The binder, a nanobody, covered a patch of short strands and adjoining loops on a BACON domain-containing protein from Bacteroides. The strands presented a tryptophan, a tyrosine and an aspartate, and the loops added several threonines, a phenylalanine and further acidic side chains.

Target sequence: MTYLKYILLTLITCLALSSCSNEDESVNYKPEPSPFSVKVNENTTVGAAATQITATITAGTDGWWIDVPTGSWCGFNAAVTSYTIYGSGNKTITIYIAANKTGESRTQTVTFHPTFGLAPVTVTIIQGA

Starting nanobody sequence: QVQLQESGGGLVQPGGSLRLSCTASESISGIELVGWYRQISGKERELVARIRIGDGRTDYSDSVKGRFTITRDNTKNTVYLQMNSLKRGDTAVYYCNALVFVGRLPATIWGQGTQVTVSS

Predicted complex (target, then binder):
Amino acid sequence: MTYLKYILLTLITCLALSSCSNEDESVNYKPEPSPFSVKVNENTTVGAAATQITATITAGTDGWWIDVPTGSWCGFNAAVTSYTIYGSGNKTITIYIAANKTGESRTQTVTFHPTFGLAPVTVTIIQGA
Amino acid sequence: QVQLQESGGGLVQPGGSLRLSCTASESISGIELVGWYRQISGKERELVARIRIGDGRTDYSDSVKGRFTITRDNTKNTVYLQMNSLKRGDTAVYYCNALVFVGRLPATIWGQGTQVTVSS
Repeated sequence: MTYLKYILLTLITCLALSSCSNEDESVNYKPEPSPFSVKVNENTTVGAAATQITATITAGTDGWWIDVPTGSWCGFNAAVTSYTIYGSGNKTITIYIAANKTGESRTQTVTFHPTFGLAPVTVTIIQGA
Repeated sequence: QVQLQESGGGLVQPGGSLRLSCTASESISGIELVGWYRQISGKERELVARIRIGDGRTDYSDSVKGRFTITRDNTKNTVYLQMNSLKRGDTAVYYCNALVFVGRLPATIWGQGTQVTVSS
């Protein structure tokens, strides 16, 4: 919005020439995607008990969505029945992890999908037995 | 504004097949994710299958793996659900759902639903 931060002020023949310069820059502007990053706030290796971790998304004003495979033991609600969420901008989200009753360590990838053609970010959760 | 229309539901005997279609009113290249959900009478909607439009990756609920296949045809703005080896427990209203971004804001769009009845 206010990224064009200098206003030429030209007193003299300030008139048309200054206007033309600024207009050309304005006409050539092309919005860039905001940088997309994900920071996991806790250890991604967790014990067997039910728990949760959080991740902070930095996306400026851009949209994003996050998924795990359908039926995963990680999810986006406390019951671990939500396998996709979406939003925009900077936000901290919670990943809920069901108790591991399998007797074996298990691994799940969580995928953070930006928009505007940016590459996804993956987070791997390892849950012990 | 994207609108979704389901078709292909009907009555079929156990072991039979149906193909559901979900046609978007606009190009599906602007859609991030399409899912098929079903609602068994008296229960909440549940995800059955989904496809990422950008890369074609799919996944399925355990109850339908090996029997159902989700595919896309970008030239027809349509996502299909091929349902084989149908069982009585597959009886439900099936809904198509899409995740889109309007500008930078997320929105989900639901179709009106199509009834699938598996009965002998």

All structures and outcomes were computed by prediction, not measured in an assay. Residues were numbered sequentially along each chain, without an antibody numbering scheme.

At the start, binder E32 and L33 (CDR1), R52 (CDR2), and L99 and F101 (CDR3) surrounded target W65. CDR3 also lay across target Y86 and reached D62, while binder L47, R50 and D59 met target T70. Each trial mutated the best design so far, called the template.

Trial 1 introduced R52F/T108E. Binder R52 had rested against target W65 and H113 and formed a salt bridge with D67, and T108 in CDR3 had touched target Y86. The variant was predicted to gain affinity and became the template. F52 lay against W65 and D67, and E108 stayed on Y86. Binder R50 now paired with target D67, F101 reached target P114, and R104 made a backbone-to-backbone hydrogen bond with target G63. A phenyl ring may have suited the neighbouring tryptophan, but neither mutation was tested separately.

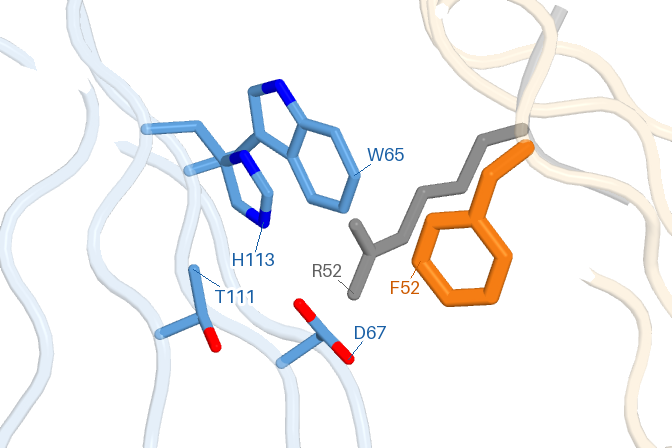
R52F beside target W65, D67, T111 and H113, with the old side chain gray, the new one orange and target residues blue. The close-ups each come from a single predicted structure, whose polar contacts are dashed; only those that persist from model to model count as bonds in the text.

Trial 2 made F101R in CDR3, where the phenylalanine had contacted target G63, W64, W65, P114 and T115. The computed interface was far worse than that of the template. The variant could not be placed on the target with confidence, so no new contacts could be read. A flexible, charged side chain was probably a poor substitute for the ring in these largely nonpolar surroundings.

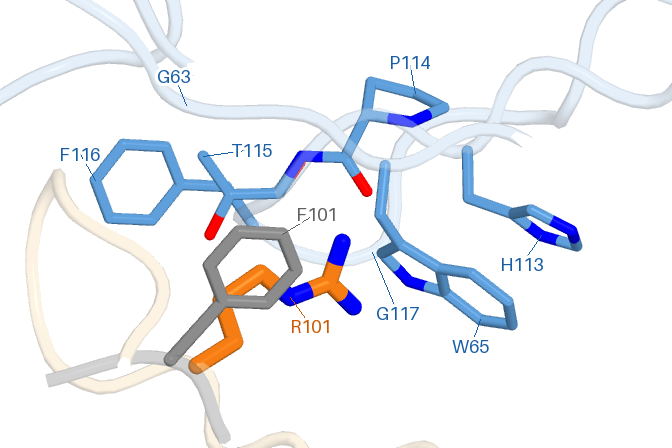
F101R laid onto the template's pose, with target G63, W65, H113, P114, T115, F116 and G117.

Trial 3 combined R57Q/E108D. In the template, R57 of CDR2 formed a salt bridge with target D67, and E108 leaned on target Y86. The pair was predicted to leave a much poorer binder and was dropped. Q57 made no lasting contact, D108 stayed on Y86 and added a hydrogen bond to it, and binder F101 lost target P114. Removing a positive charge near D67 was a plausible cause, although the shorter acid could also have contributed.

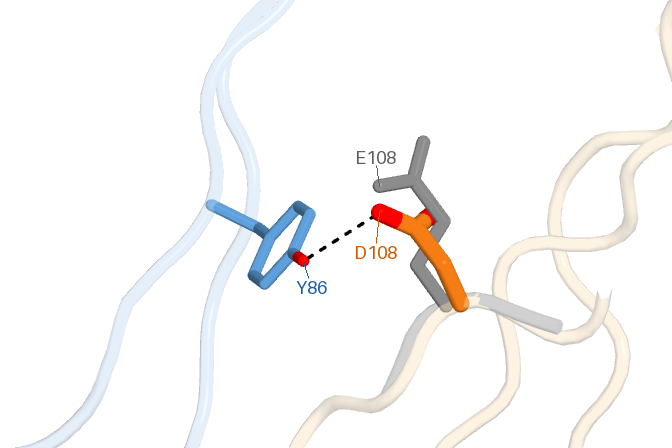
E108D beside target Y86, with the old binder laid onto the new pose.

Trial 4 tested P106Y, replacing a CDR3 proline that sat against target Y86 and G87. The variant lost a great deal of predicted affinity, and no reliable bound arrangement emerged. Proline restricts the backbone and takes little room, so tyrosine may have both loosened the loop and crowded the target strand.

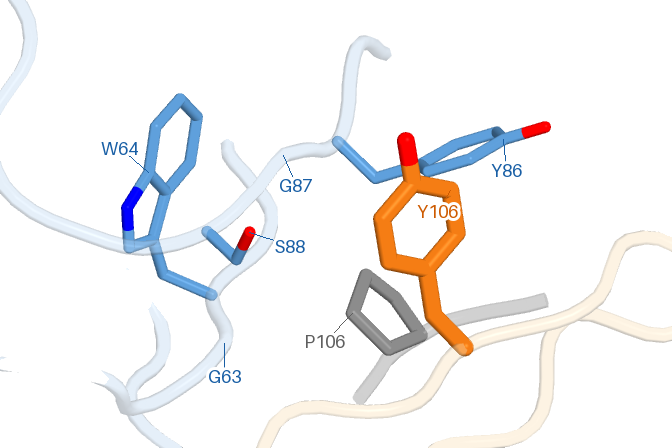
P106Y laid onto the template's pose, with target G63, W64, Y86, G87 and S88.

Trial 5 made I31F at a CDR1 position with no consistent target contact. The modelled interface was better than that of the template, and the mutation was carried forward. F31 did not engage the target either, so the contacts did not explain the gain.

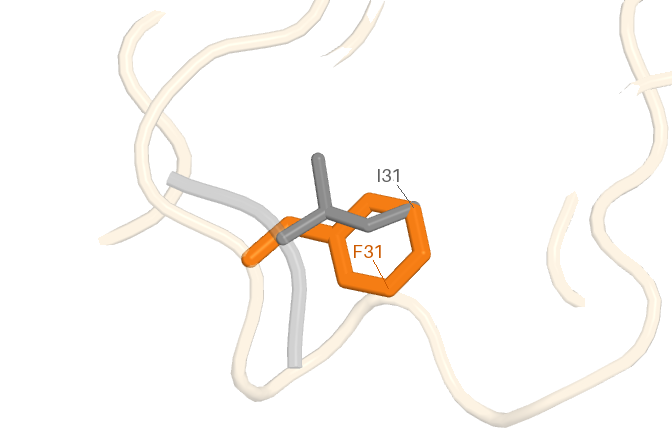
I31F, with no target residue near enough to be drawn.

Trial 6 introduced G54K in CDR2, where the glycine had no stable partner on the target. The mutation was predicted to give a better binder and joined the template. K54 likewise formed no persistent contact. Longer-range attraction to the acidic surface or a less flexible loop may have helped, but the contacts showed neither.

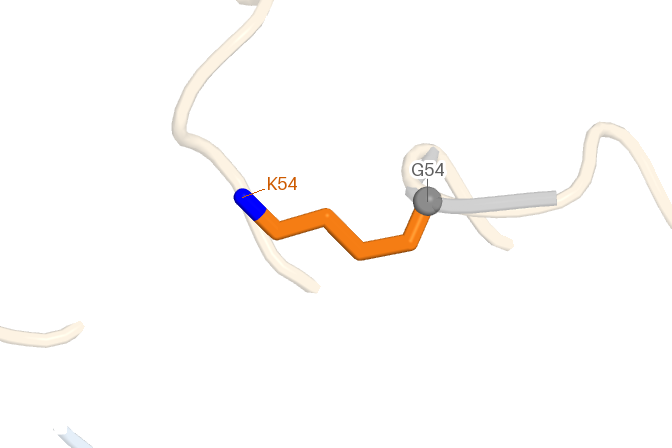
G54K, with no target residue within drawing distance.

Trial 7 combined F52I/L99F/P106T. Binder F52 had touched target W65 and D67, L99 had bridged W65 and Y86, and P106 had fitted against G63, Y86 and G87. Predicted affinity fell sharply, and the template was kept. I52 retained only W65, F99 added T84, and T106 kept Y86 and hydrogen-bonded to the W64 backbone but left G63 and G87. Binder R50 came to lie against target D67, but R50 and D59 each lost a hydrogen bond to T70, and F101 lost G63. The interface appeared to have shifted broadly, and no single mutation could be blamed.

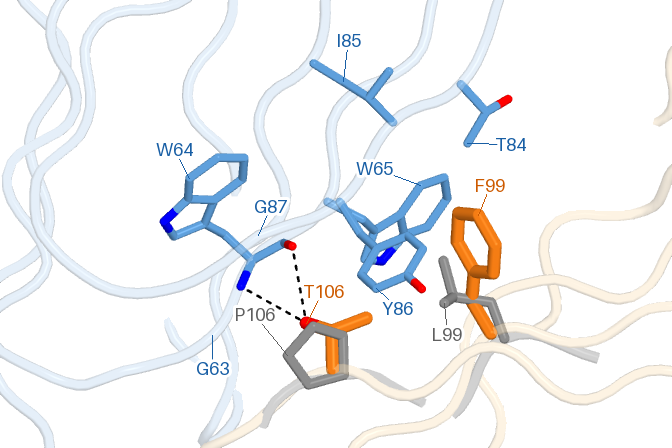
P106T and L99F with target G63, W64, W65, T84, I85, Y86 and G87.

Trial 8 made E32N/K54G. Binder E32 had lain against target W65 and hydrogen-bonded to it, whereas K54 had no regular contact. The computed interface was much worse than that of the template. N32 still touched W65 without the hydrogen bond, and binder P106 lost target G63. The shorter side chain may have been unable to make that bond, but the variant also undid the favourable G54K, so the two effects could not be separated.

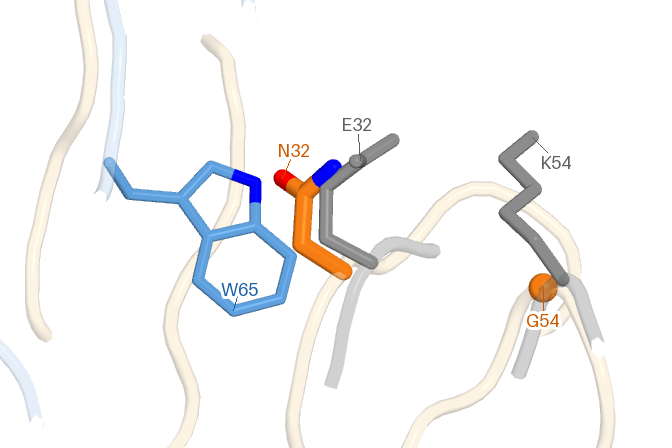
E32N and K54G, with target W65.

Trial 9 tested R50K in CDR2. The arginine had hydrogen-bonded to target T70, T84 and the backbone of V68. The mutation was predicted to leave a far poorer binder. K50 kept only the T84 bond, and binder R104 lost target P31. Because the charge was unchanged, this site probably depended on the reach and multiple hydrogen-bond donors of the guanidinium group.

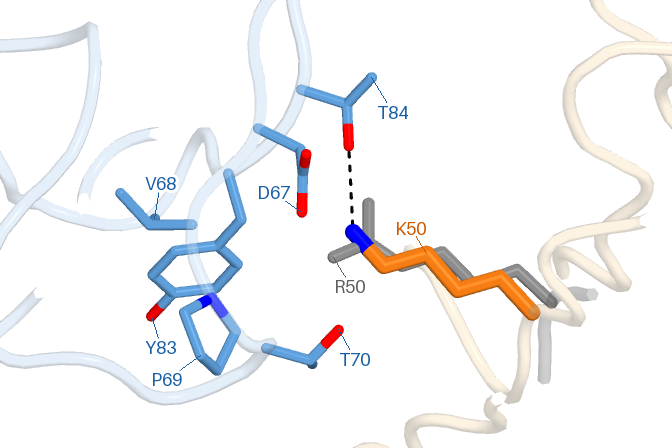
R50K with target D67, V68, P69, T70, Y83 and T84.

Trial 10 made E32F, replacing the binder glutamate that touched and hydrogen-bonded to target W65. The variant was predicted to lose much of its affinity, and its position on the target was uncertain. Phenylalanine could not supply the same hydrogen bond, and in this template its ring apparently offered too little in return.

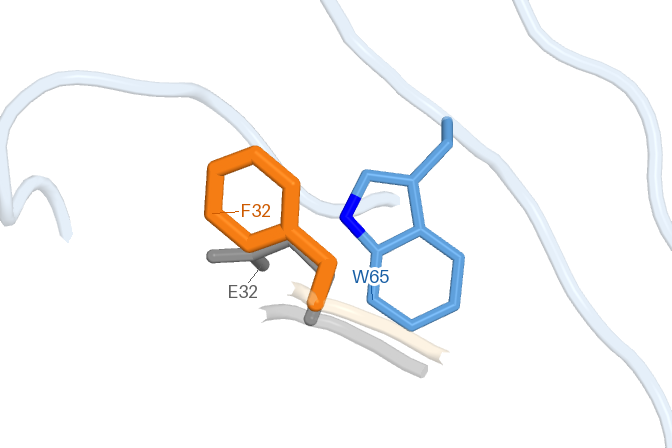
Binder mutation E32F beside target W65.

Trial 11 applied F101R to the template now carrying F31 and K54, in which F101 still contacted target G63, W64, W65, P114 and T115. The modelled interface was far worse than that of the template. As in trial 2, no dependable complex resulted, suggesting that the two intervening mutations did not make up for the missing ring.

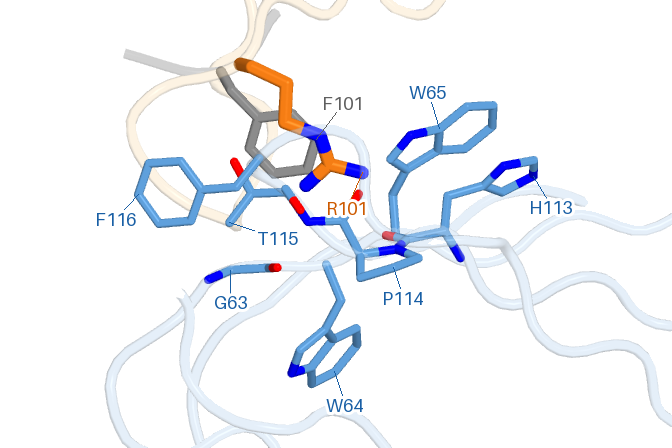
F101R laid onto the template's pose, with target G63, W64, W65, H113, P114, T115 and F116.

Trial 12 introduced R50Y at the arginine bonded to target V68, T70 and T84. It was predicted to make a much weaker binder, for which no trustworthy placement was found. A rigid ring with one hydroxyl presumably could not reproduce the arginine's hydrogen bonds, in line with the lysine result.

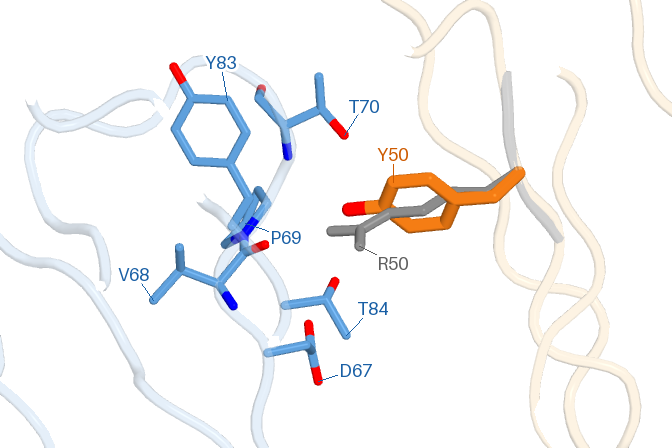
R50Y laid onto the template's pose, with target D67, V68, P69, T70, Y83 and T84.

Trial 13 made R104S in CDR3. The arginine had touched target P31 and F116, hydrogen-bonded to T61, formed a salt bridge with D62 and paired its backbone with that of G63. The variant lost predicted affinity, though less severely than the other rejected variants. S104 kept the backbone bond and touched D62 and F116, but the salt bridge and the T61 and P31 contacts disappeared, and binder P106 lost G63. The surviving backbone bond may have limited the damage.

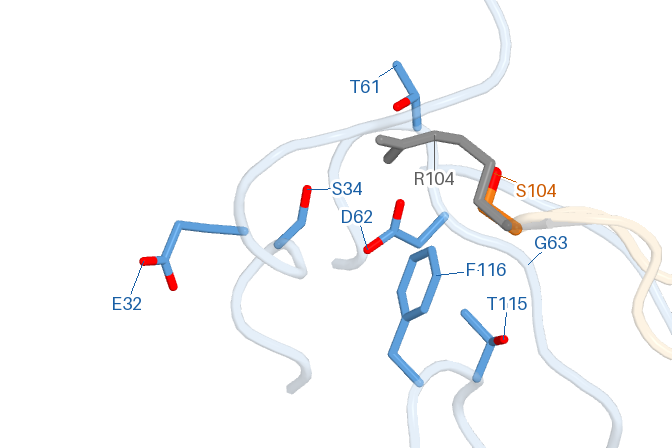
R104S with target E32, S34, T61, D62, G63, T115 and F116.

Trial 14 combined E32F/V100F/F101R. Binder E32 had hydrogen-bonded to target W65, V100 had no sustained contact, and F101 had lain between target G63 to W65 on one side and P114 and T115 on the other. The computed interface was better than that of the template, and all three mutations were retained. F32 lay against W65 and T115, while R101 contacted T115 and F116 and hydrogen-bonded to the T115 backbone. F100 found no regular partner. Binder R104 gained hydrogen bonds to the backbone of target E32 and, through its own backbone, to T115, which binder P106 now also touched.

E32F and F101R had each been strongly unfavourable alone on the same template. Together, F32 may have replaced the aromatic packing of F101, freeing R101 to engage the neighbouring target loop. An indirect contribution from V100F could not be excluded.

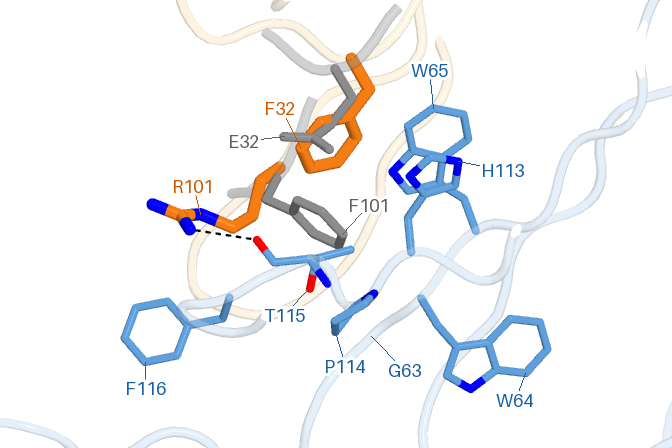
F101R and E32F with target G63, W64, W65, H113, P114, T115 and F116.

Trial 15 tested P106N at the proline that now contacted target G63, Y86, G87 and T115. The mutation was predicted to leave a far poorer binder, with no well-defined complex. Since the much smaller asparagine fared badly as tyrosine had, proline's shape and backbone constraint probably mattered more than size alone.

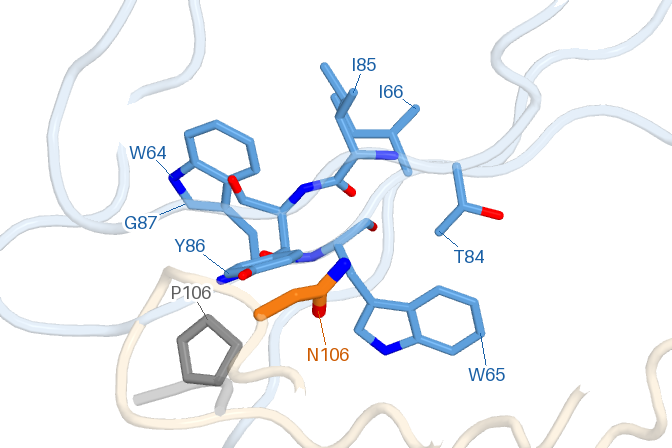
P106N laid onto the template's pose, with target W64, W65, I66, T84, I85, Y86 and G87.

The best design was that of trial 14. It carried I31F/E32F/R52F/G54K/V100F/F101R/T108E, had a confidently modelled interface and was predicted to bind far better than the starting nanobody.

Final nanobody sequence: QVQLQESGGGLVQPGGSLRLSCTASESISGFFLVGWYRQISGKERELVARIFIKDGRTDYSDSVKGRFTITRDNTKNTVYLQMNSLKRGDTAVYYCNALFRVGRLPAEIWGQGTQVTVSS

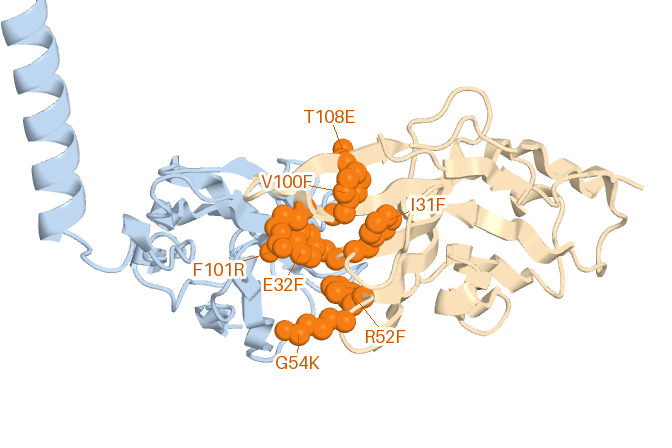
The whole final complex, with the target pale blue, the binder pale orange and side chains differing from the start shown as orange spheres.

Overall, the predictions favoured a binder that enclosed target W65 with aromatic and aliphatic side chains, here F32, L33, F52 and L99, and covered target Y86 with L99, P106 and E108. Around this core they favoured arginine at binder position 50 for hydrogen bonds to target V68, T70 and T84, and at 104 for the salt bridge with target D62. Binder F31 and K54 helped without steady contact. The predictions disfavoured replacing binder R50, R104 or P106, and possibly removing the charge of R57. They also disfavoured E32F or F101R alone: every retained design had exactly one phenylalanine between positions 32 and 101 taken as a pair, and arginine at 101 was favoured only in the company of F32 and F100.